Target, molybdopterin converting factor subunit 1 from Rhodobacterales: MQVYYFSWVREKVGTGQEEIQTNSNTVKDLIDELSSKGENYTLAFSNLEHIKVAVDQVFVSDFNHPIKNAKEIAFFPPVTGG

Starting antibody Fv, with heavy (HC) and light (LC) chains each numbered sequentially: VH: EVQLQESGPSLVKPSQTLSLTCSVTGDSVTSDPWSWIRKFPGNKLEYMGYIDYDGDTYYHPSLKSRISITRDTSKNQYYLQLNSVTTEDTATYYCARYDLEYWGQGTSVTVSS VL: DIVLTQSPATLSVTPGDSVSLSCRASQSVFFMLHWYQQKSHESPRLLIKYASILLSGIPSRFSGSGSGTDFTLSINSVETEDFGMYFCQQHVELPLTFGGGTKLEIK

All structures and binding effects here are computed predictions, not experimental measurements.

## Mutant 1

LC F30 rests against target Y4 and F6, while LC V92 touches target F6 and pairs backbones with S7. Does LC F30K+V92D reduce binding?

Result: Yes, predicted binding falls sharply, so the starting antibody remains the working design. No reliable pose emerges. Charges may suit this aromatic patch poorly, though neither mutation is isolated.

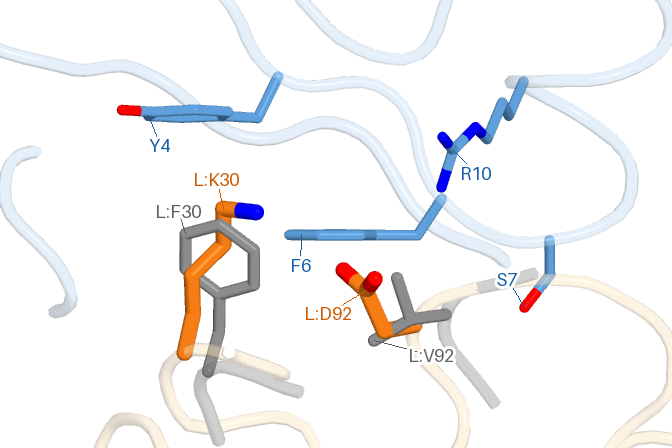
LC F30K+V92D near target Y4, F6 and S7, with old side chains gray, new ones orange and target residues blue. Dashes in these pictures mark polar contacts in a single prediction; only those that persist from model to model count as bonds in the text.

## Mutant 2

LC H91 grazes target F6 and S7, and LC L94 contacts target E11. How would binding shift with LC H91L+L94M?

Result: It is predicted to strengthen, and this becomes the working design. LC L91 hydrogen-bonds to target S7 through its backbone and LC M94 keeps the E11 contact, while LC Y50 loses its bond to target V79. Better backbone pairing may explain the pair's gain.

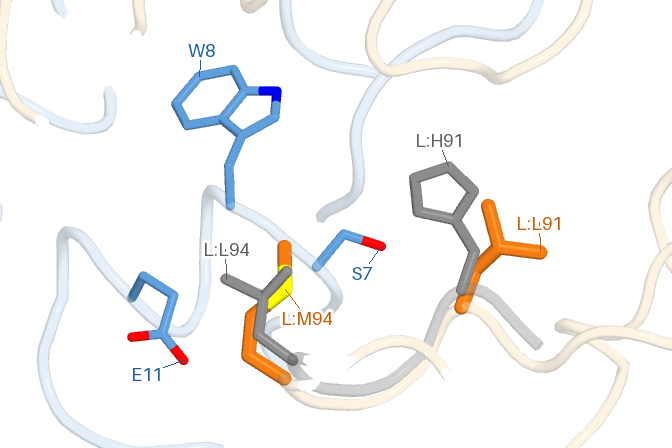
LC H91L+L94M beside target S7, W8 and E11.

## Mutant 3

LC V92 still meets target F6 and S7. Does LC V92A improve binding, or is it a liability?

Result: It is a major predicted liability and is dropped. The complex cannot be modelled confidently. Alanine probably lacks the bulk to pack against target F6 and steady the neighbouring backbone pairing.

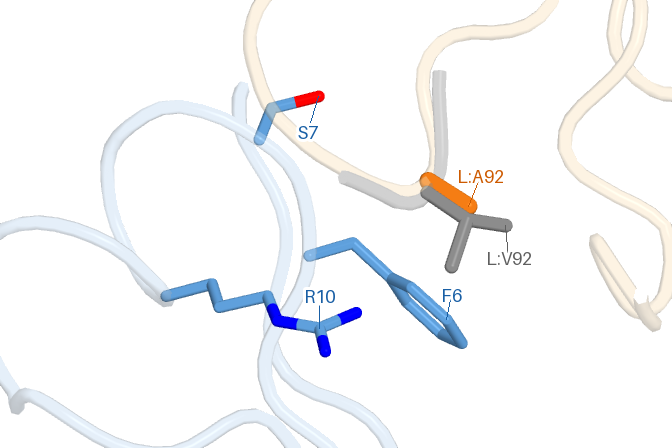
LC V92A beside target F6, S7 and R10.

## Mutant 4

HC D56 forms a salt bridge with target K12, and LC V92 sits against target F6. How does HC D56Q + LC V92M change affinity?

Result: Predicted affinity drops steeply, and neither mutation is kept. LC M92 preserves valine's contacts, but neutral HC Q56 only brushes target K12. The lost charge pair may be responsible, as may methionine's longer, more flexible shape.

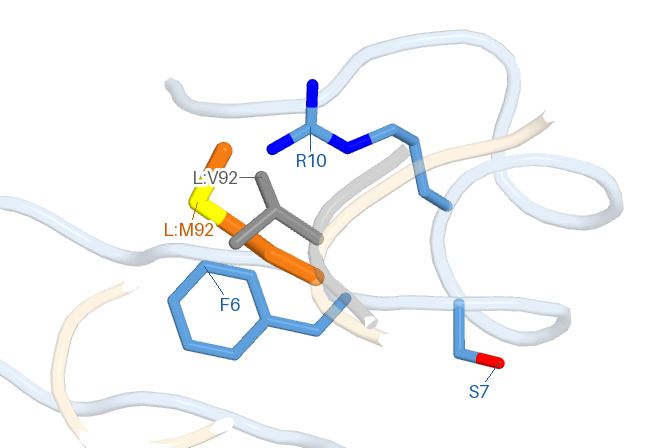
LC V92M beside target F6, S7 and R10.

## Mutant 5

LC Y50 lies against target F59, F76 and V79 and hydrogen-bonds to the P77 backbone. Does LC Y50L reduce binding?

Result: Yes, modelled binding declines, so tyrosine stays. Leucine retains only target V79, and LC F31 and I53 lose target F59. The tyrosine ring seems to organize this hydrophobic cluster.

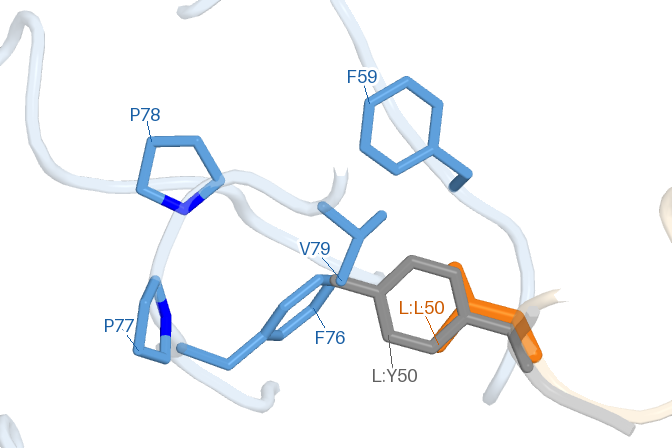
LC Y50L among target F59, F76, P77 and V79.

## Mutant 6

HC E101 touches target T80 and G81 and bonds to the G82 backbone; LC F30 covers target Y4 and F6. How would binding shift with HC E101Y + LC F30H?

Result: It is expected to strengthen, and both mutations join the working design. HC Y101 leans on target T80, HC D99 gains hydrogen bonds to that threonine, and LC H30 preserves phenylalanine's contacts. A better grip on the target's tail is plausible, but neither mutation can be credited alone.

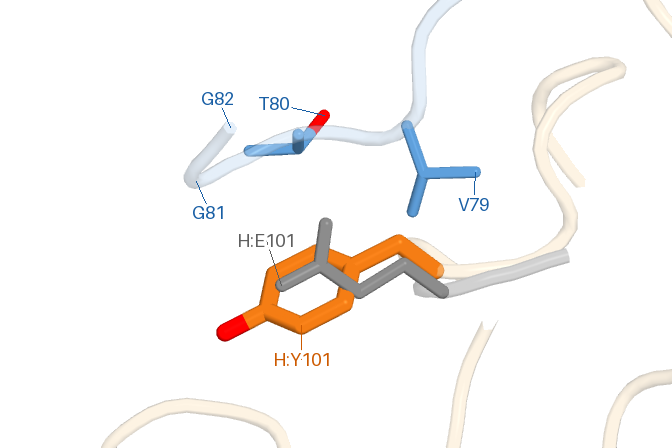
HC E101Y along target V79, T80, G81 and G82.

## Mutant 7

HC Y102 skims target T80, while LC F31 nestles among target F6, A54, F59 and F76. Is HC Y102F + LC F31V an improvement or a liability?

Result: It is a predicted liability and is set aside. HC F102 makes no lasting contact, LC V31 scarcely reaches target F59, and HC Y98 trades its backbone partner from target W8 to P78. Valine is probably too short for the hydrophobic patch.

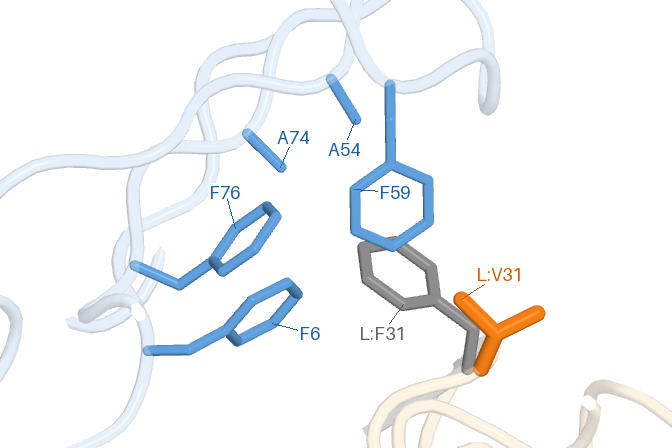
LC F31V among target F6, A54, F59 and F76.

## Mutant 8

LC H30 contacts target Y4 and F6, and LC V92 engages target F6 and S7. How does LC H30G+V92D change affinity?

Result: Computed affinity is far lower, and the working design stands. There is no dependable pose to inspect, but removing a ring and adding a charge likely undermines packing around target F6.

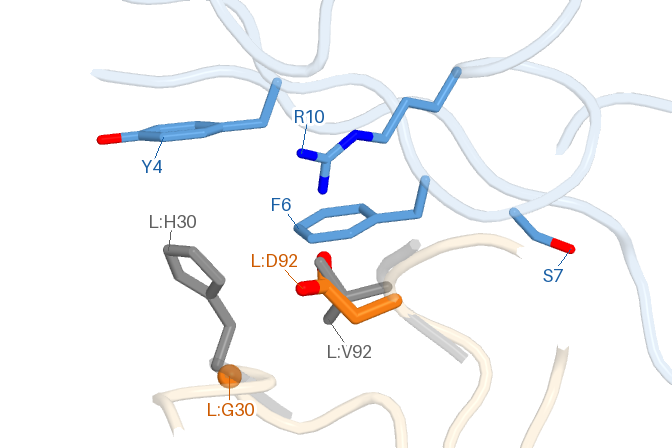
LC H30G+V92D near target Y4, F6 and S7.

## Mutant 9

HC D52 makes a salt bridge with target K12, and LC H30 meets target Y4 and F6. Does HC D52Y + LC H30G reduce binding?

Result: Yes, predicted binding weakens greatly, and both are discarded. HC Y52 packs against target W8 and K12, while LC G30 has no stable contact. The new packing apparently cannot repay the loss of the salt bridge and histidine ring.

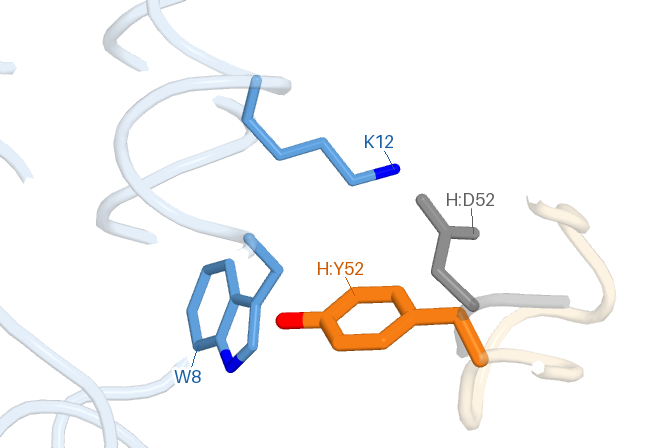
HC D52Y beside target W8 and K12.

## Mutant 10

HC Y50 lightly touches target W8 and E11; LC Y50 contacts target F59, F76, P77 and V79. How would binding shift with HC Y50H + LC Y50M?

Result: It is predicted to weaken severely, so both tyrosines stay. HC H50 makes no persistent contact, and LC M50 keeps the hydrophobic packing without the bond to target P77. The link from HC D56 to target K12 also disappears, suggesting that polar losses on both chains contribute.

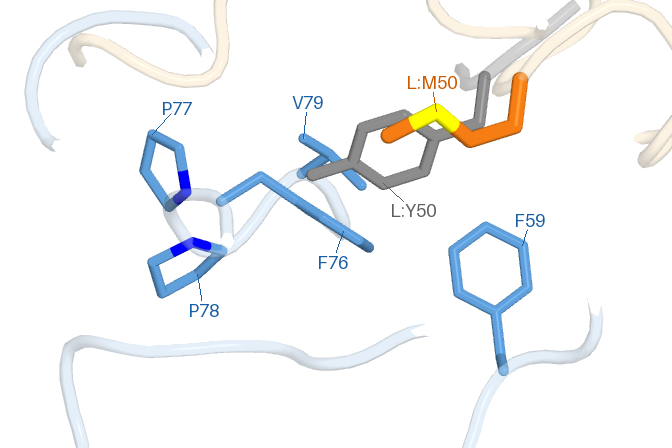
LC Y50M among target F59, F76, P77 and V79.

## Mutant 11

LC F31 and Y50 both press against target F59 and F76. Does LC F31I+Y50V improve binding, or is it a liability?

Result: It is a large predicted liability and is not adopted. LC I31 contacts target Q57 instead, LC V50 holds only target V79, and LC L91 loses backbone pairing with target S7. These smaller, branched side chains probably cannot span the surface the rings cover.

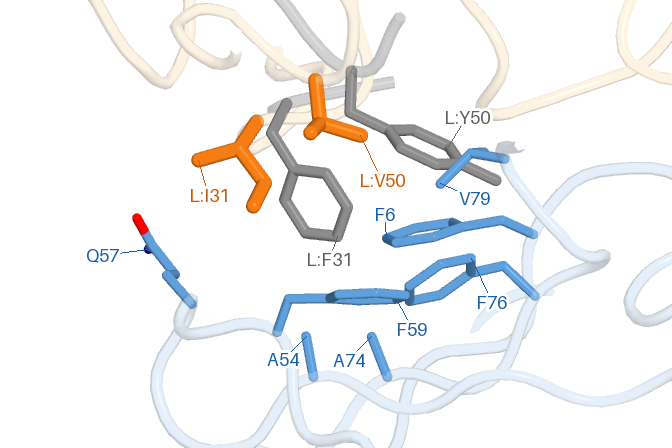
LC F31I+Y50V near target Q57, F59, F76 and V79.

## Mutant 12

The LC H30 ring lies against target Y4 and F6. How does LC H30I change affinity?

Result: Modelled affinity falls a long way, so histidine stays. Isoleucine keeps target F6 but exchanges Y4 for Q57, and HC Y98 loses its hold on target S7 and W8. A flat ring here may help seat the whole antibody.

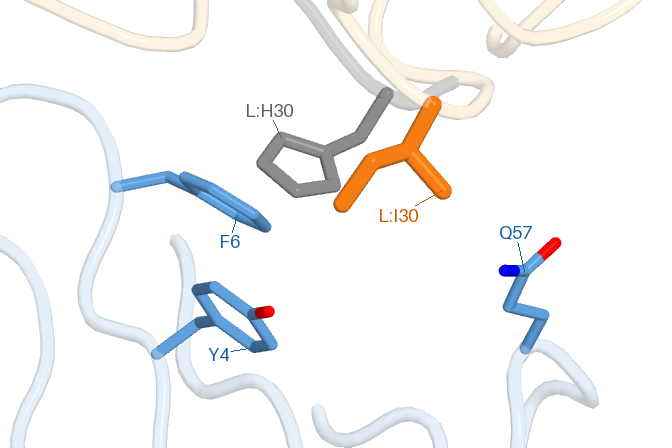
LC H30I beside target Y4, F6 and Q57.

## Mutant 13

LC M32 touches target F6 and F76, and LC Y50 meets target F59, F76, P77 and V79. Does LC M32R+Y50W reduce binding?

Result: Yes, the predicted loss is large, and neither is retained. No trustworthy pose is found. A buried charge, crowding by tryptophan, or both could be responsible.

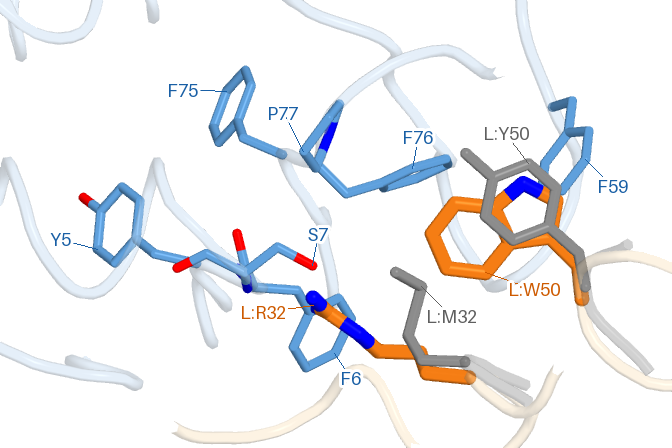
LC M32R+Y50W overlaid on the earlier design's pose, near target F6, F59, F76 and P77.

## Mutant 14

HC Y101 rests on target T80, while LC Y50 spans target F59, F76 and V79 and bonds to P77. How would binding shift with HC Y101F + LC Y50N?

Result: It is expected to weaken, leaving the working design unchanged. HC F101 touches target T80 and G81, but LC N50 keeps only target F59. The small, polar asparagine is the likelier cause, given the loss with LC Y50L alone.

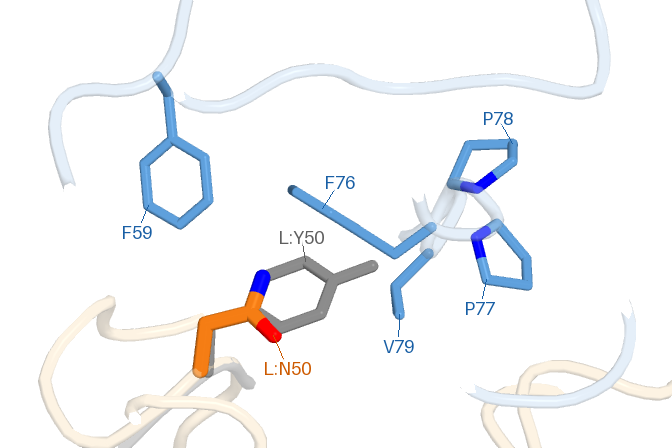
LC Y50N among target F59, F76, P77 and V79.

## Mutant 15

LC F31 contacts target F6, A54, F59 and F76, and the LC L91 backbone bonds to target S7. Is LC F31V+L91Y an improvement or a liability?

Result: It is a computed liability and is dropped. LC Y91 packs against target S7 and P77 without those hydrogen bonds, and LC V31 only grazes target F59. The added ring seemingly cannot offset these losses.

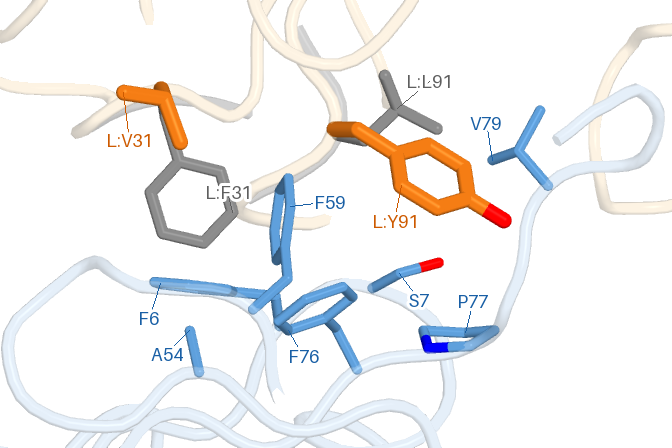
LC F31V+L91Y near target F6, S7, F59 and P77.

## Mutant 16

HC P33 makes only marginal contact with target W8. How does HC P33F change affinity?

Result: Predicted affinity rises, and the mutation enters the working design. Phenylalanine packs against target W8 and K12, and HC Y98 gains a hydrogen bond to target S7. HC D54 and D56 lose their salt bridges to target K12, so covering the tryptophan and the lysine's nonpolar stem appears to outweigh that cost.

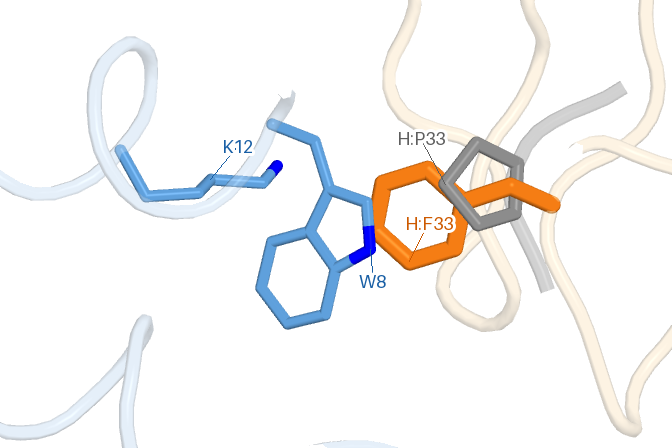
HC P33F beside target W8 and K12.

## Mutant 17

HC Y98 hydrogen-bonds to target S7 and the W8 backbone and rests against W8 and P77; LC L55 skims target T80 and G81. Does HC Y98F + LC L55M reduce binding?

Result: No, predicted binding roughly holds, though the pair is not carried forward. HC F98 packs against target S7, W8 and P77 without the hydrogen bonds, and LC M55 stays peripheral. The ring may matter more than its hydroxyl.

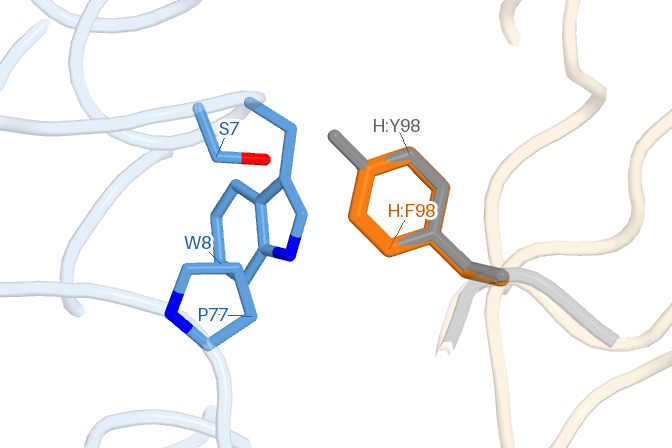
HC Y98F beside target S7, W8 and P77.

## What the predictions favor

The best design carries HC P33F+E101Y and LC F30H+H91L+L94M. It has a confidently modelled interface and is predicted to bind far better than the starting antibody.

Its sequence: VH: EVQLQESGPSLVKPSQTLSLTCSVTGDSVTSDFWSWIRKFPGNKLEYMGYIDYDGDTYYHPSLKSRISITRDTSKNQYYLQLNSVTTEDTATYYCARYDLYYWGQGTSVTVSS VL: DIVLTQSPATLSVTPGDSVSLSCRASQSVHFMLHWYQQKSHESPRLLIKYASILLSGIPSRFSGSGSGTDFTLSINSVETEDFGMYFCQQLVEMPLTFGGGTKLEIK

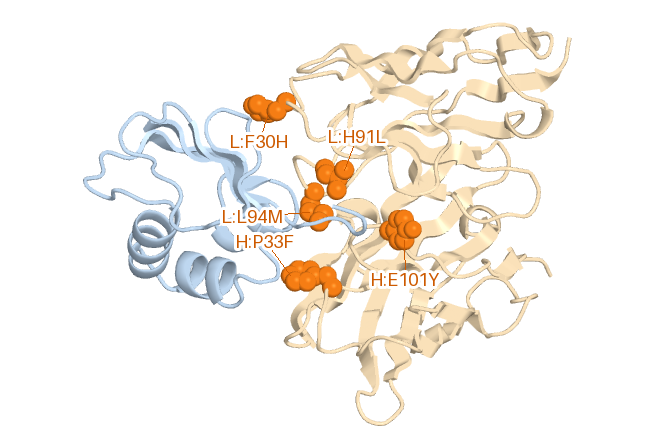
The whole final complex, with the target pale blue, the binder pale orange and side chains that differ from the start as orange spheres.

On the target's aromatic face (Y4, F6, F59 and F76), the predictions favor a flat ring at LC 30, phenylalanine at LC 31 and tyrosine at LC 50, with LC M32 retained. They favor valine at LC 92 and backbone pairing from LC 91 and 92 to target S7.

Around target W8 and K12, the favored design has rings at HC 33 and 98 and keeps the HC D52 salt bridge. It holds the target's tail with HC Y101 packing and hydrogen bonds from HC R97, HC D99 and LC K49.

The predictions argue against replacing the LC contact rings with aliphatic or small residues, shrinking LC V92 or placing charges near target F6, although the evidence on charge comes only from paired mutations.